# Antibody substitutions against an Acinetobacter HPt domain-containing protein

Target sequence: MIQAHYLVSDFDPKVLILGDQVEFQAMKRFFQQFLEKDDFQADFQSVGVTQSNFELQTHKVKGLGHGLFKQGNVLILQLSQDQIQRYIDEIDEFLDMNSQAGSCILDLLIVDEIRIQLSFGEFDQDYFIGL

Starting antibody Fv: VH: QVQLQQPGAELVQPGTSVRLSCKASGYDFTYKHMHWVKQRPGQGLEWIGEIYTNSGNANYNEKFKTKATLTVDKSSSTAYMQLSSLTSEDSAVYYCTRGDRYTDALVYWGQGTLVTVSA VL: DIQMTQSPASLSASVGETVTITCRASGNIYGFLAWYQQKQGKSPQLLVYNANTLADGVPSRFSGSESGTQYSLKINSLQPEDFGSYYCQHYLVPPYTFGSGTKLELK

Predicted starting complex, target first:
Amino acid sequence: MIQAHYLVSDFDPKVLILGDQVEFQAMKRFFQQFLEKDDFQADFQSVGVTQSNFELQTHKVKGLGHGLFKQGNVLILQLSQDQIQRYIDEIDEFLDMNSQAGSCILDLLIVDEIRIQLSFGEFDQDYFIGL
Amino acid sequence: QVQLQQPGAELVQPGTSVRLSCKASGYDFTYKHMHWVKQRPGQGLEWIGEIYTNSGNANYNEKFKTKATLTVDKSSSTAYMQLSSLTSEDSAVYYCTRGDRYTDALVYWGQGTLVTVSA
Amino acid sequence: DIQMTQSPASLSASVGETVTITCRASGNIYGFLAWYQQKQGKSPQLLVYNANTLADGVPSRFSGSESGTQYSLKINSLQPEDFGSYYCQHYLVPPYTFGSGTKLELK
Repeated sequence: MIQAHYLVSDFDPKVLILGDQVEFQAMKRFFQQFLEKDDFQADFQSVGVTQSNFELQTHKVKGLGHGLFKQGNVLILQLSQDQIQRYIDEIDEFLDMNSQAGSCILDLLIVDEIRIQLSFGEFDQDYFIGL
Repeated sequence: QVQLQQPGAELVQPGTSVRLSCKASGYDFTYKHMHWVKQRPGQGLEWIGEIYTNSGNANYNEKFKTKATLTVDKSSSTAYMQLSSLTSEDSAVYYCTRGDRYTDALVYWGQGTLVTVSA
Repeated sequence: DIQMTQSPASLSASVGETVTITCRASGNIYGFLAWYQQKQGKSPQLLVYNANTLADGVPSRFSGSESGTQYSLKINSLQPEDFGSYYCQHYLVPPYTFGSGTKLELK
């Protein structure tokens, strides 16, 4: 029952993933595959996280990536090797904390990036079923 | 290059405890877990648990939750596993092992410590 | 917890033959499966991870595959150094359970 939702906003658009350690491990696996493969083309379904209202494409680049951004009706995740590693490290730090509730926000500090938020225990998971 | 150094053997008495060490070198700063695996003579591999080396938080296989205690000493890059209330069922080779930045599959393995519990 | 059912428990084959070892996961593990080889008296060695990715230095006669919750390790044209024990393991979420093992013996 785990979904990734694109929350449209003029100020702070984000991809929100509601889950627990299982979903956060799945997201770590996604980025490990992205890190390892030069020609990685997948979305979050490849690790069992369904996408409720967006399509995702991945793009590994050698220079500075632009992070997550919207192009037409598709979200593009354009990351360098170091940026992918930063995402993995942030997820691991969150998993390591083993906290009762909170968020891991994958943030590259890039102007206008869409951030990815992994949230545990902060929202009722049924809250987003009607969106 | 990552290497995991374990003592070769420990001979121990039933009912006592033993602490097994695993010293990491050639450290990969992007991977911060250590796993422990049991293998009884002529038998298969059993996952005991894992520990996050920064925090010391551990996840255990329920089968080993009261038998094994995982700890780390970050300053010496050494992971430890204590086995308590030893019985003959604890006689086995114990491996420390870890993944790398691309996978949590177990890429690097220590040579294992043979624990012999003799009456 | 996710259990791994590995078969066969033992397998006899000759040098040059092709063999297949299987593991079935009790739930979806999304391809987060590894295969290990253990030669007698040695530590296990990773052969395959992510179901079908060969680890560094592993000969191309080894291959992994995935179909639903079933995973296979295929060894083409067996060499003398391939005899030993083989284990699968999932690593989706803890506990990271192993299969029971397959002993591959010279016929």

The site on this HPt domain-containing protein is mostly helical, with basic K28 and R29, hydrophobic L35, and acidic E36, D92, E93 and D96. Antibody residues are marked HC (heavy chain) or LC (light chain) and numbered sequentially along each chain. All structures and binding outcomes here are computed, not measured. Each mutant is built on and compared with the reference, the best design so far.

## HC D to T at position 104

HC D104, in CDR-H3, forms salt bridges with target K28 and R29 and a hydrogen bond with Q32. What happens with threonine?

Prediction: The mutant ranks far worse and cannot be placed reliably on the target. A neutral side chain probably cannot replace a carboxylate beside these positive charges.

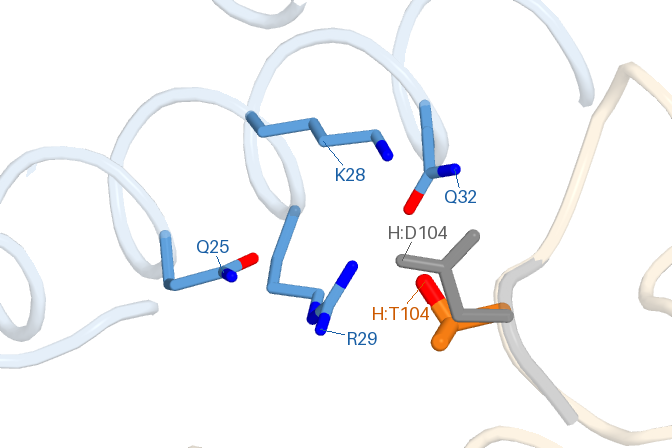
HC D to T at position 104, overlaid on the reference pose, with the old side chain gray, the new orange, and target Q25, K28, R29 and Q32 blue. Throughout, dashed lines are the polar contacts of just the one model drawn; the description keeps to bonds found in a majority of the models.

## LC Y to L at position 30

LC Y30, in CDR-L1, rests against target V47 and G48. How does leucine compare?

Prediction: Predicted affinity is higher, and this mutant becomes the reference. LC L30 trades that packing for a backbone hydrogen bond to target R29, while HC Y52 leaves target L95. The smaller side chain may let the loop settle differently.

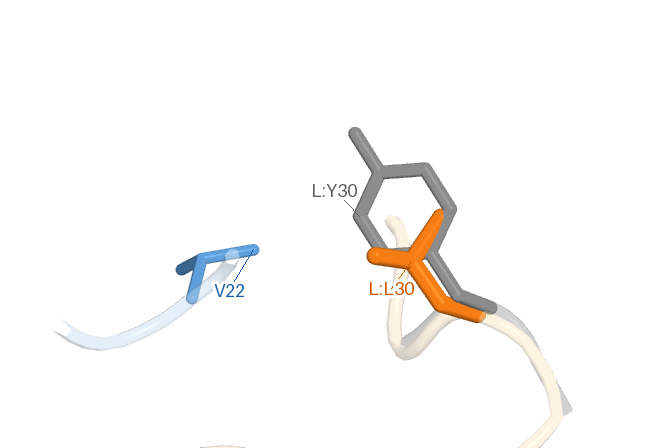
LC Y to L at position 30, overlaid on the new pose near target V22.

## HC Y to G at position 102; LC L to Y at 30 and V to S at 93

HC Y102 contacts target L35 and E36, LC L30 bonds to target R29, and LC V93 meets target Q21. What does replacing them together do?

Prediction: It is predicted to diminish binding sharply, leaving no dependable pose. Glycine removes an aromatic surface and may loosen CDR-H3, but its effect is not isolated.

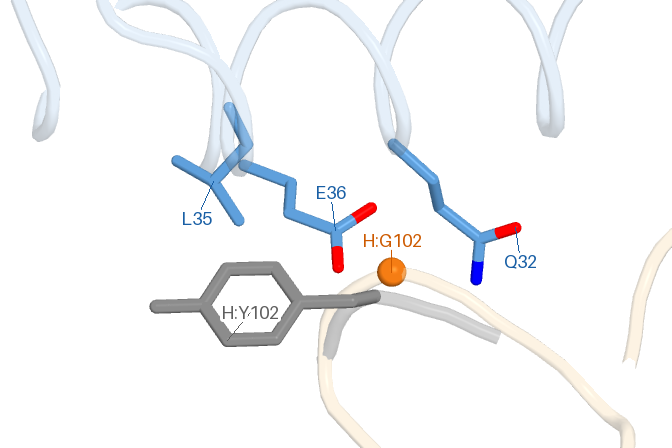
HC Y to G at position 102, overlaid near target Q32, L35 and E36.

## HC T to L at position 30; LC L to D at 30 and Y to R at 49

HC T30 touches target Q85, while LC L30 and LC Y49 hydrogen-bond to target R29 and E36, respectively. How does this combination fare?

Prediction: It ranks far worse, and its placement is uncertain. The new charges look complementary to target R29 and E36, but charge pairing also needs suitable geometry. Any of the substitutions could be responsible.

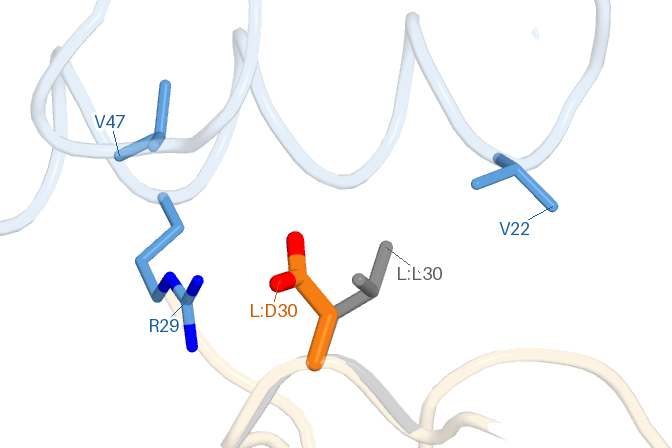
LC L to D at position 30, overlaid near target V22, R29 and V47.

## HC R to Y at position 101

HC R101, in CDR-H3, lies against target L35. What does an aromatic ring do here?

Prediction: Predicted affinity is much lower. The pose shifts, and HC Y101 finds no lasting contact. HC T30 loses target Q85, HC N57 loses target D96, and HC K32 approaches target K28, possibly adding repulsion.

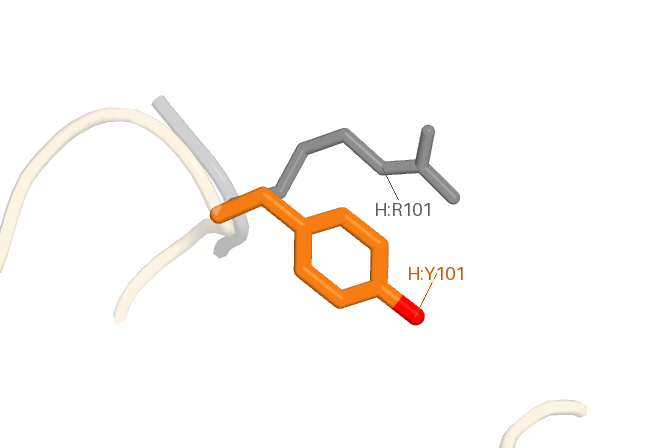
HC R to Y at position 101, overlaid on the new pose.

## HC F to S at position 29 and D to T at 100; LC V to A at 93

HC F29 has no stable target contact, HC D100 grazes target Q32, and LC V93 contacts target Q21. What follows from changing all three?

Prediction: The combination is predicted to boost binding and becomes the reference. Contacts at the substituted positions stay the same. Elsewhere, HC H33 gains a hydrogen bond to target D92, and HC Y52 meets target D92 and bonds to E93. Hydrogen bonds from HC N57 to the target D96 backbone and from HC D104 to target Q32 disappear. The benefit may come from loop repositioning, with no single substitution identifiable as the cause.

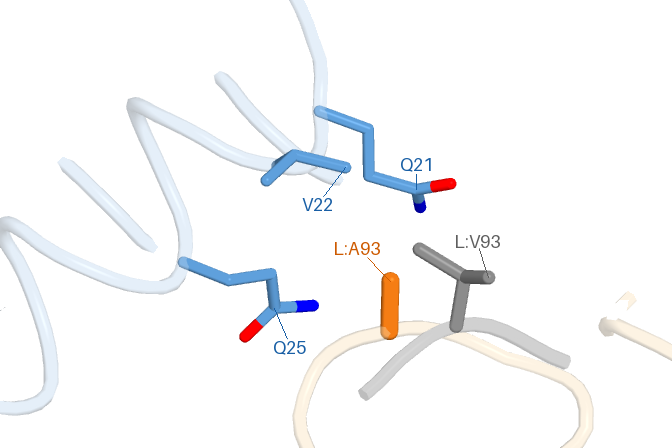
LC V to A at position 93, with target Q21, V22 and Q25.

## HC R to Y at position 101, on the new reference

HC R101 still contacts target L35. How does tyrosine fare in this background?

Prediction: Again it ranks far worse. Yet HC Y101 touches target L35, Q85, I88 and D89, and hydrogen-bonds to D89 and, through its backbone, Q32. These added contacts do not explain the loss.

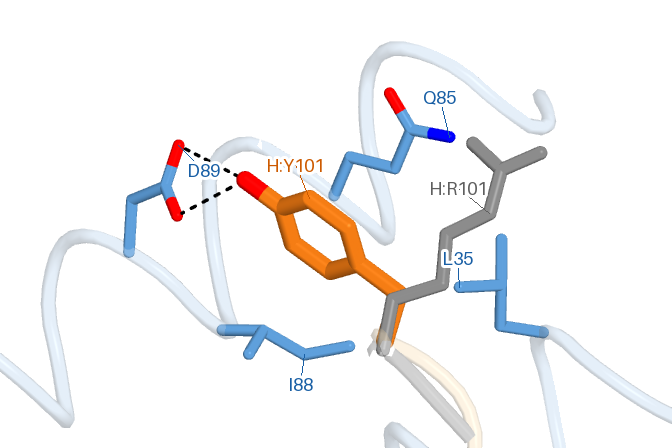
HC R to Y at position 101, with target L35, Q85, I88 and D89.

## HC R to Y at position 101; LC I to V at 29 and A to T at 51

HC R101 meets target L35, whereas LC I29 and LC A51 lack steady target contacts. How does tyrosine behave with these partners?

Prediction: Predicted affinity is far lower. HC Y101 contacts target L35 and Q85, and the new LC residues remain uninvolved. Despite some gains elsewhere, HC Y52 and HC N54 lose their hydrogen bonds to target E93. Tyrosine is the likely cause, given its effect alone.

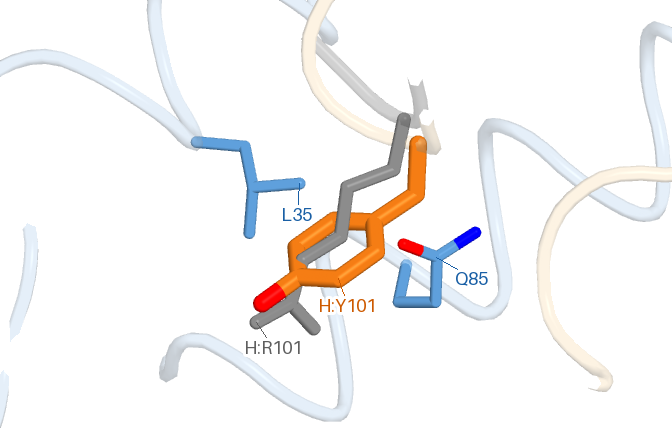
HC R to Y at position 101, with target L35 and Q85.

## LC L to V at position 33

LC L33, in CDR-L1, makes no consistent target contact. Does shortening it matter?

Prediction: The ranking is about the same, and the reference stays. Valine also lacks a target partner, which probably explains the tolerance.

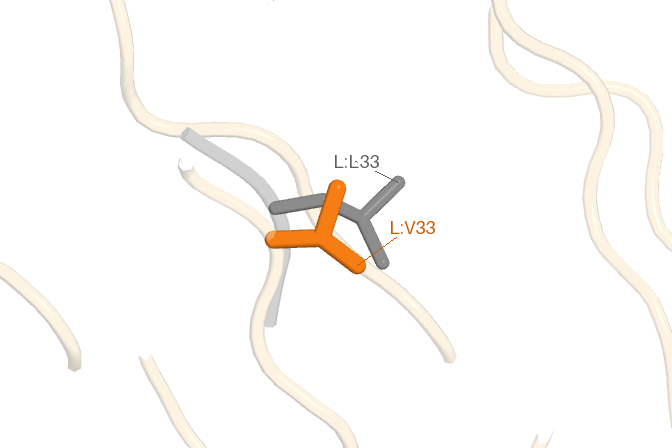
LC L to V at position 33.

## LC L to Y at position 30

LC L30 now only brushes target A26, V47 and G48. What does restoring tyrosine do?

Prediction: The mutant ranks worse. LC Y30 skims target S46, V47 and G48, while LC L92 and LC Y96 gain hydrogen bonds to target R29. Leucine is again preferred, though the contacts do not show why.

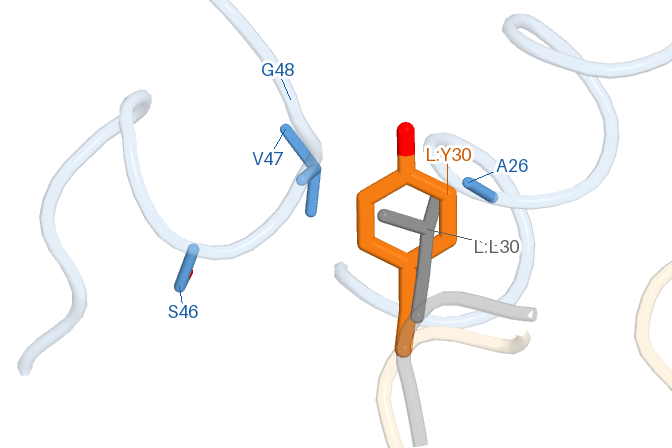
LC L to Y at position 30, with target A26, S46, V47 and G48.

## HC Y to P at position 102 and D to W at 104; LC Y to E at 49

HC Y102 lies on target L35 and E36, HC D104 pairs with target K28 and R29, and LC Y49 bonds to target E36. How does the interface respond?

Prediction: Predicted affinity is much lower, with no trustworthy pose. Plausibly, tryptophan forfeits the salt bridges, proline distorts the loop and glutamate repels target E36, but these effects cannot be separated.

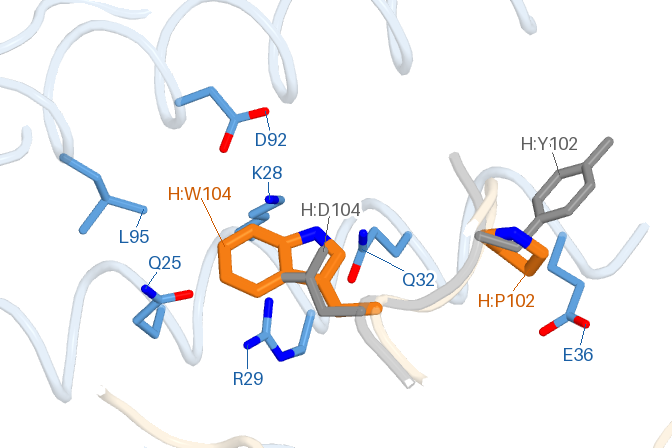
HC Y to P at position 102 and D to W at 104, overlaid near target K28, R29, Q32 and E36.

## LC A to T at position 51

LC A51, in CDR-L2, has no regular target partner. What does threonine do alone?

Prediction: Predicted affinity is essentially unchanged, so the reference is kept. Threonine gains no lasting contact and probably contributes little to the earlier loss alongside HC Y101.

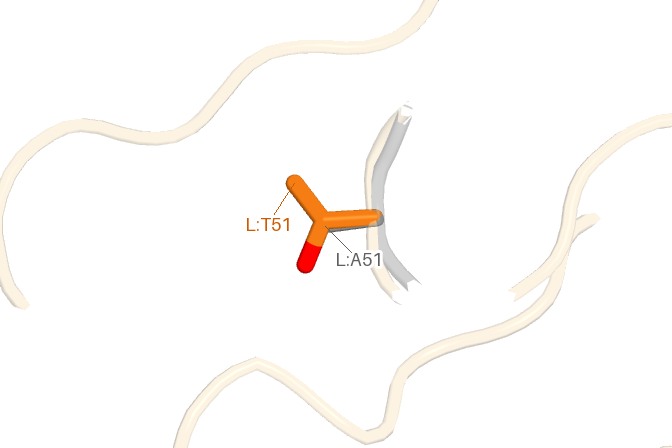
LC A to T at position 51.

## HC T to S at position 100 and R to A at 101; LC L to Y at 30

HC T100 grazes target Q32, HC R101 contacts target L35, and LC L30 brushes target A26, V47 and G48. Where does this mutant rank?

Prediction: It ranks worse. HC S100 still grazes target Q32, HC A101 makes only glancing contacts, and HC H33 loses its bond to target D92. LC Y30 meets target V22 and bonds through its backbone to R29. That tyrosine is unfavorable alone, so alanine's share is unclear.

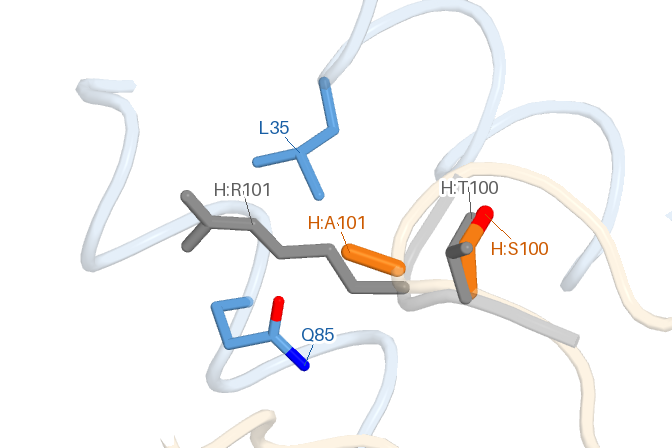
HC T to S at position 100 and R to A at 101, with target L35 and Q85.

## HC R to L at position 101

HC R101 leans on hydrophobic target L35. How does a purely hydrophobic replacement perform?

Prediction: Leucine is predicted to diminish binding. It contacts target L35 and Q85, but the bond from HC H33 to target D92 is lost. Arginine's length and charge may suit this spot, with acidic target D89 nearby.

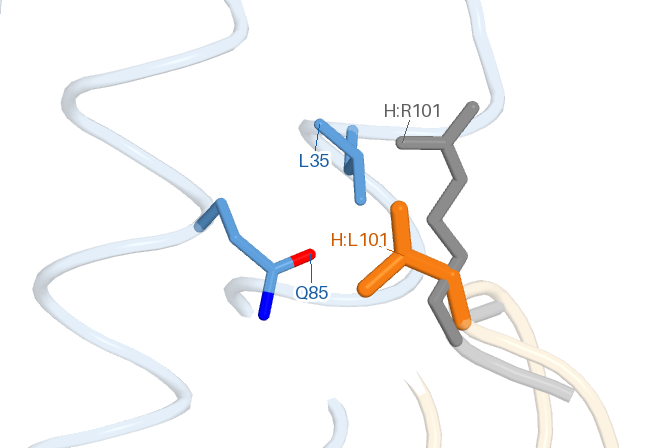
HC R to L at position 101, with target L35 and Q85.

## HC T to I at position 30

HC T30, in CDR-H1, sits against target Q85. What changes with isoleucine?

Prediction: The mutant ranks about level and is not carried forward. Isoleucine keeps the contact, although LC F32 loses target A26. The threonine hydroxyl appears dispensable.

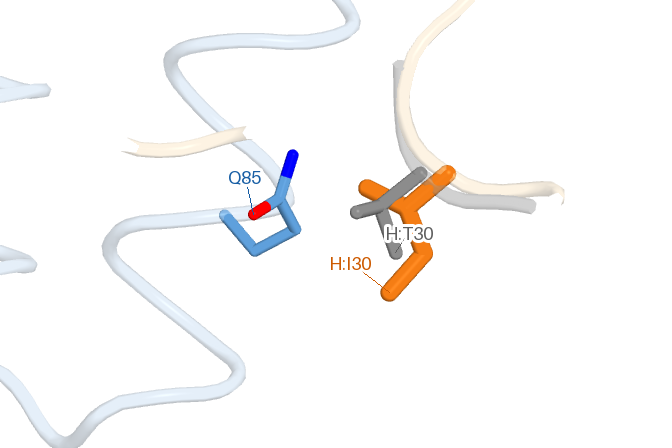
HC T to I at position 30, with target Q85.

## LC Y to I at position 49

Framework residue LC Y49 hydrogen-bonds to target E36. What is the effect of isoleucine?

Prediction: Predicted affinity is far lower. LC I49 loses steady contact, and new packing of LC A93 against target V22 and Q25 does not compensate. Tyrosine's reach and hydroxyl probably matter here.

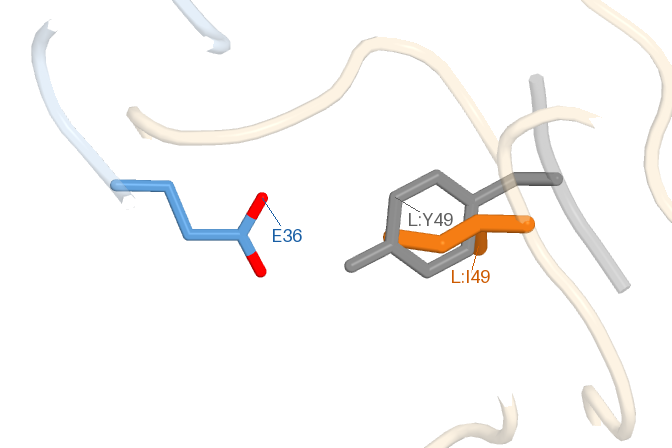
LC Y to I at position 49, with target E36.

## HC Y to Q at position 52, N to L at 54 and R to K at 101

HC Y52 lies across target D92, E93 and D96, and both it and HC N54 hydrogen-bond to target E93. HC R101 touches target L35. How do their replacements compare?

Prediction: The mutant ranks worse. HC Q52 keeps only target D96, HC L54 disengages, and HC K101 retains target L35. Losing the bonds to target E93 is a plausible cause, though lysine may contribute.

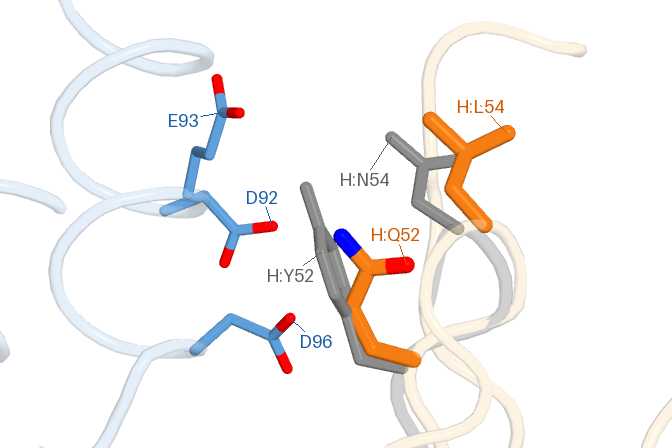
HC Y to Q at position 52 and N to L at 54, with target D92, E93 and D96.

## The final design and what this target wants

The best design combines LC Y to L at position 30 and V to A at 93 with HC F to S at 29 and D to T at 100. It ranks far better than the start, with a confidently predicted interface.

Final sequence: VH: QVQLQQPGAELVQPGTSVRLSCKASGYDSTYKHMHWVKQRPGQGLEWIGEIYTNSGNANYNEKFKTKATLTVDKSSSTAYMQLSSLTSEDSAVYYCTRGTRYTDALVYWGQGTLVTVSA VL: DIQMTQSPASLSASVGETVTITCRASGNILGFLAWYQQKQGKSPQLLVYNANTLADGVPSRFSGSESGTQYSLKINSLQPEDFGSYYCQHYLAPPYTFGSGTKLELK

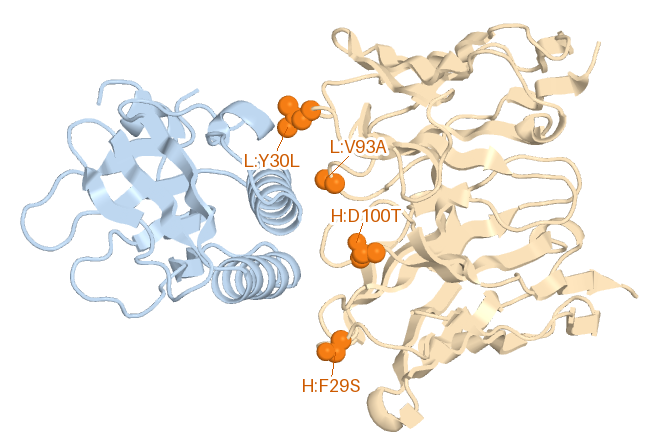
The final complex, with the target pale blue, the binder pale orange and the side chains that differ from the start as orange spheres.

The predictions favor aspartate at HC 104 facing target K28 and R29, arginine at HC 101 against target L35, and tyrosine at LC 49 reaching target E36. Combined substitutions suggest, less firmly, keeping aromatic HC Y102 on target L35 and E36, and hydrogen-bond donors HC Y52 and HC N54 beside target E93. At the edge, LC 30 favors leucine over tyrosine.

Predicted gains come from positions with modest or no direct contact. The changes to avoid are removing the charge at HC 104, shortening LC 49 to an aliphatic residue, and placing leucine or especially tyrosine at HC 101, even when it adds contacts.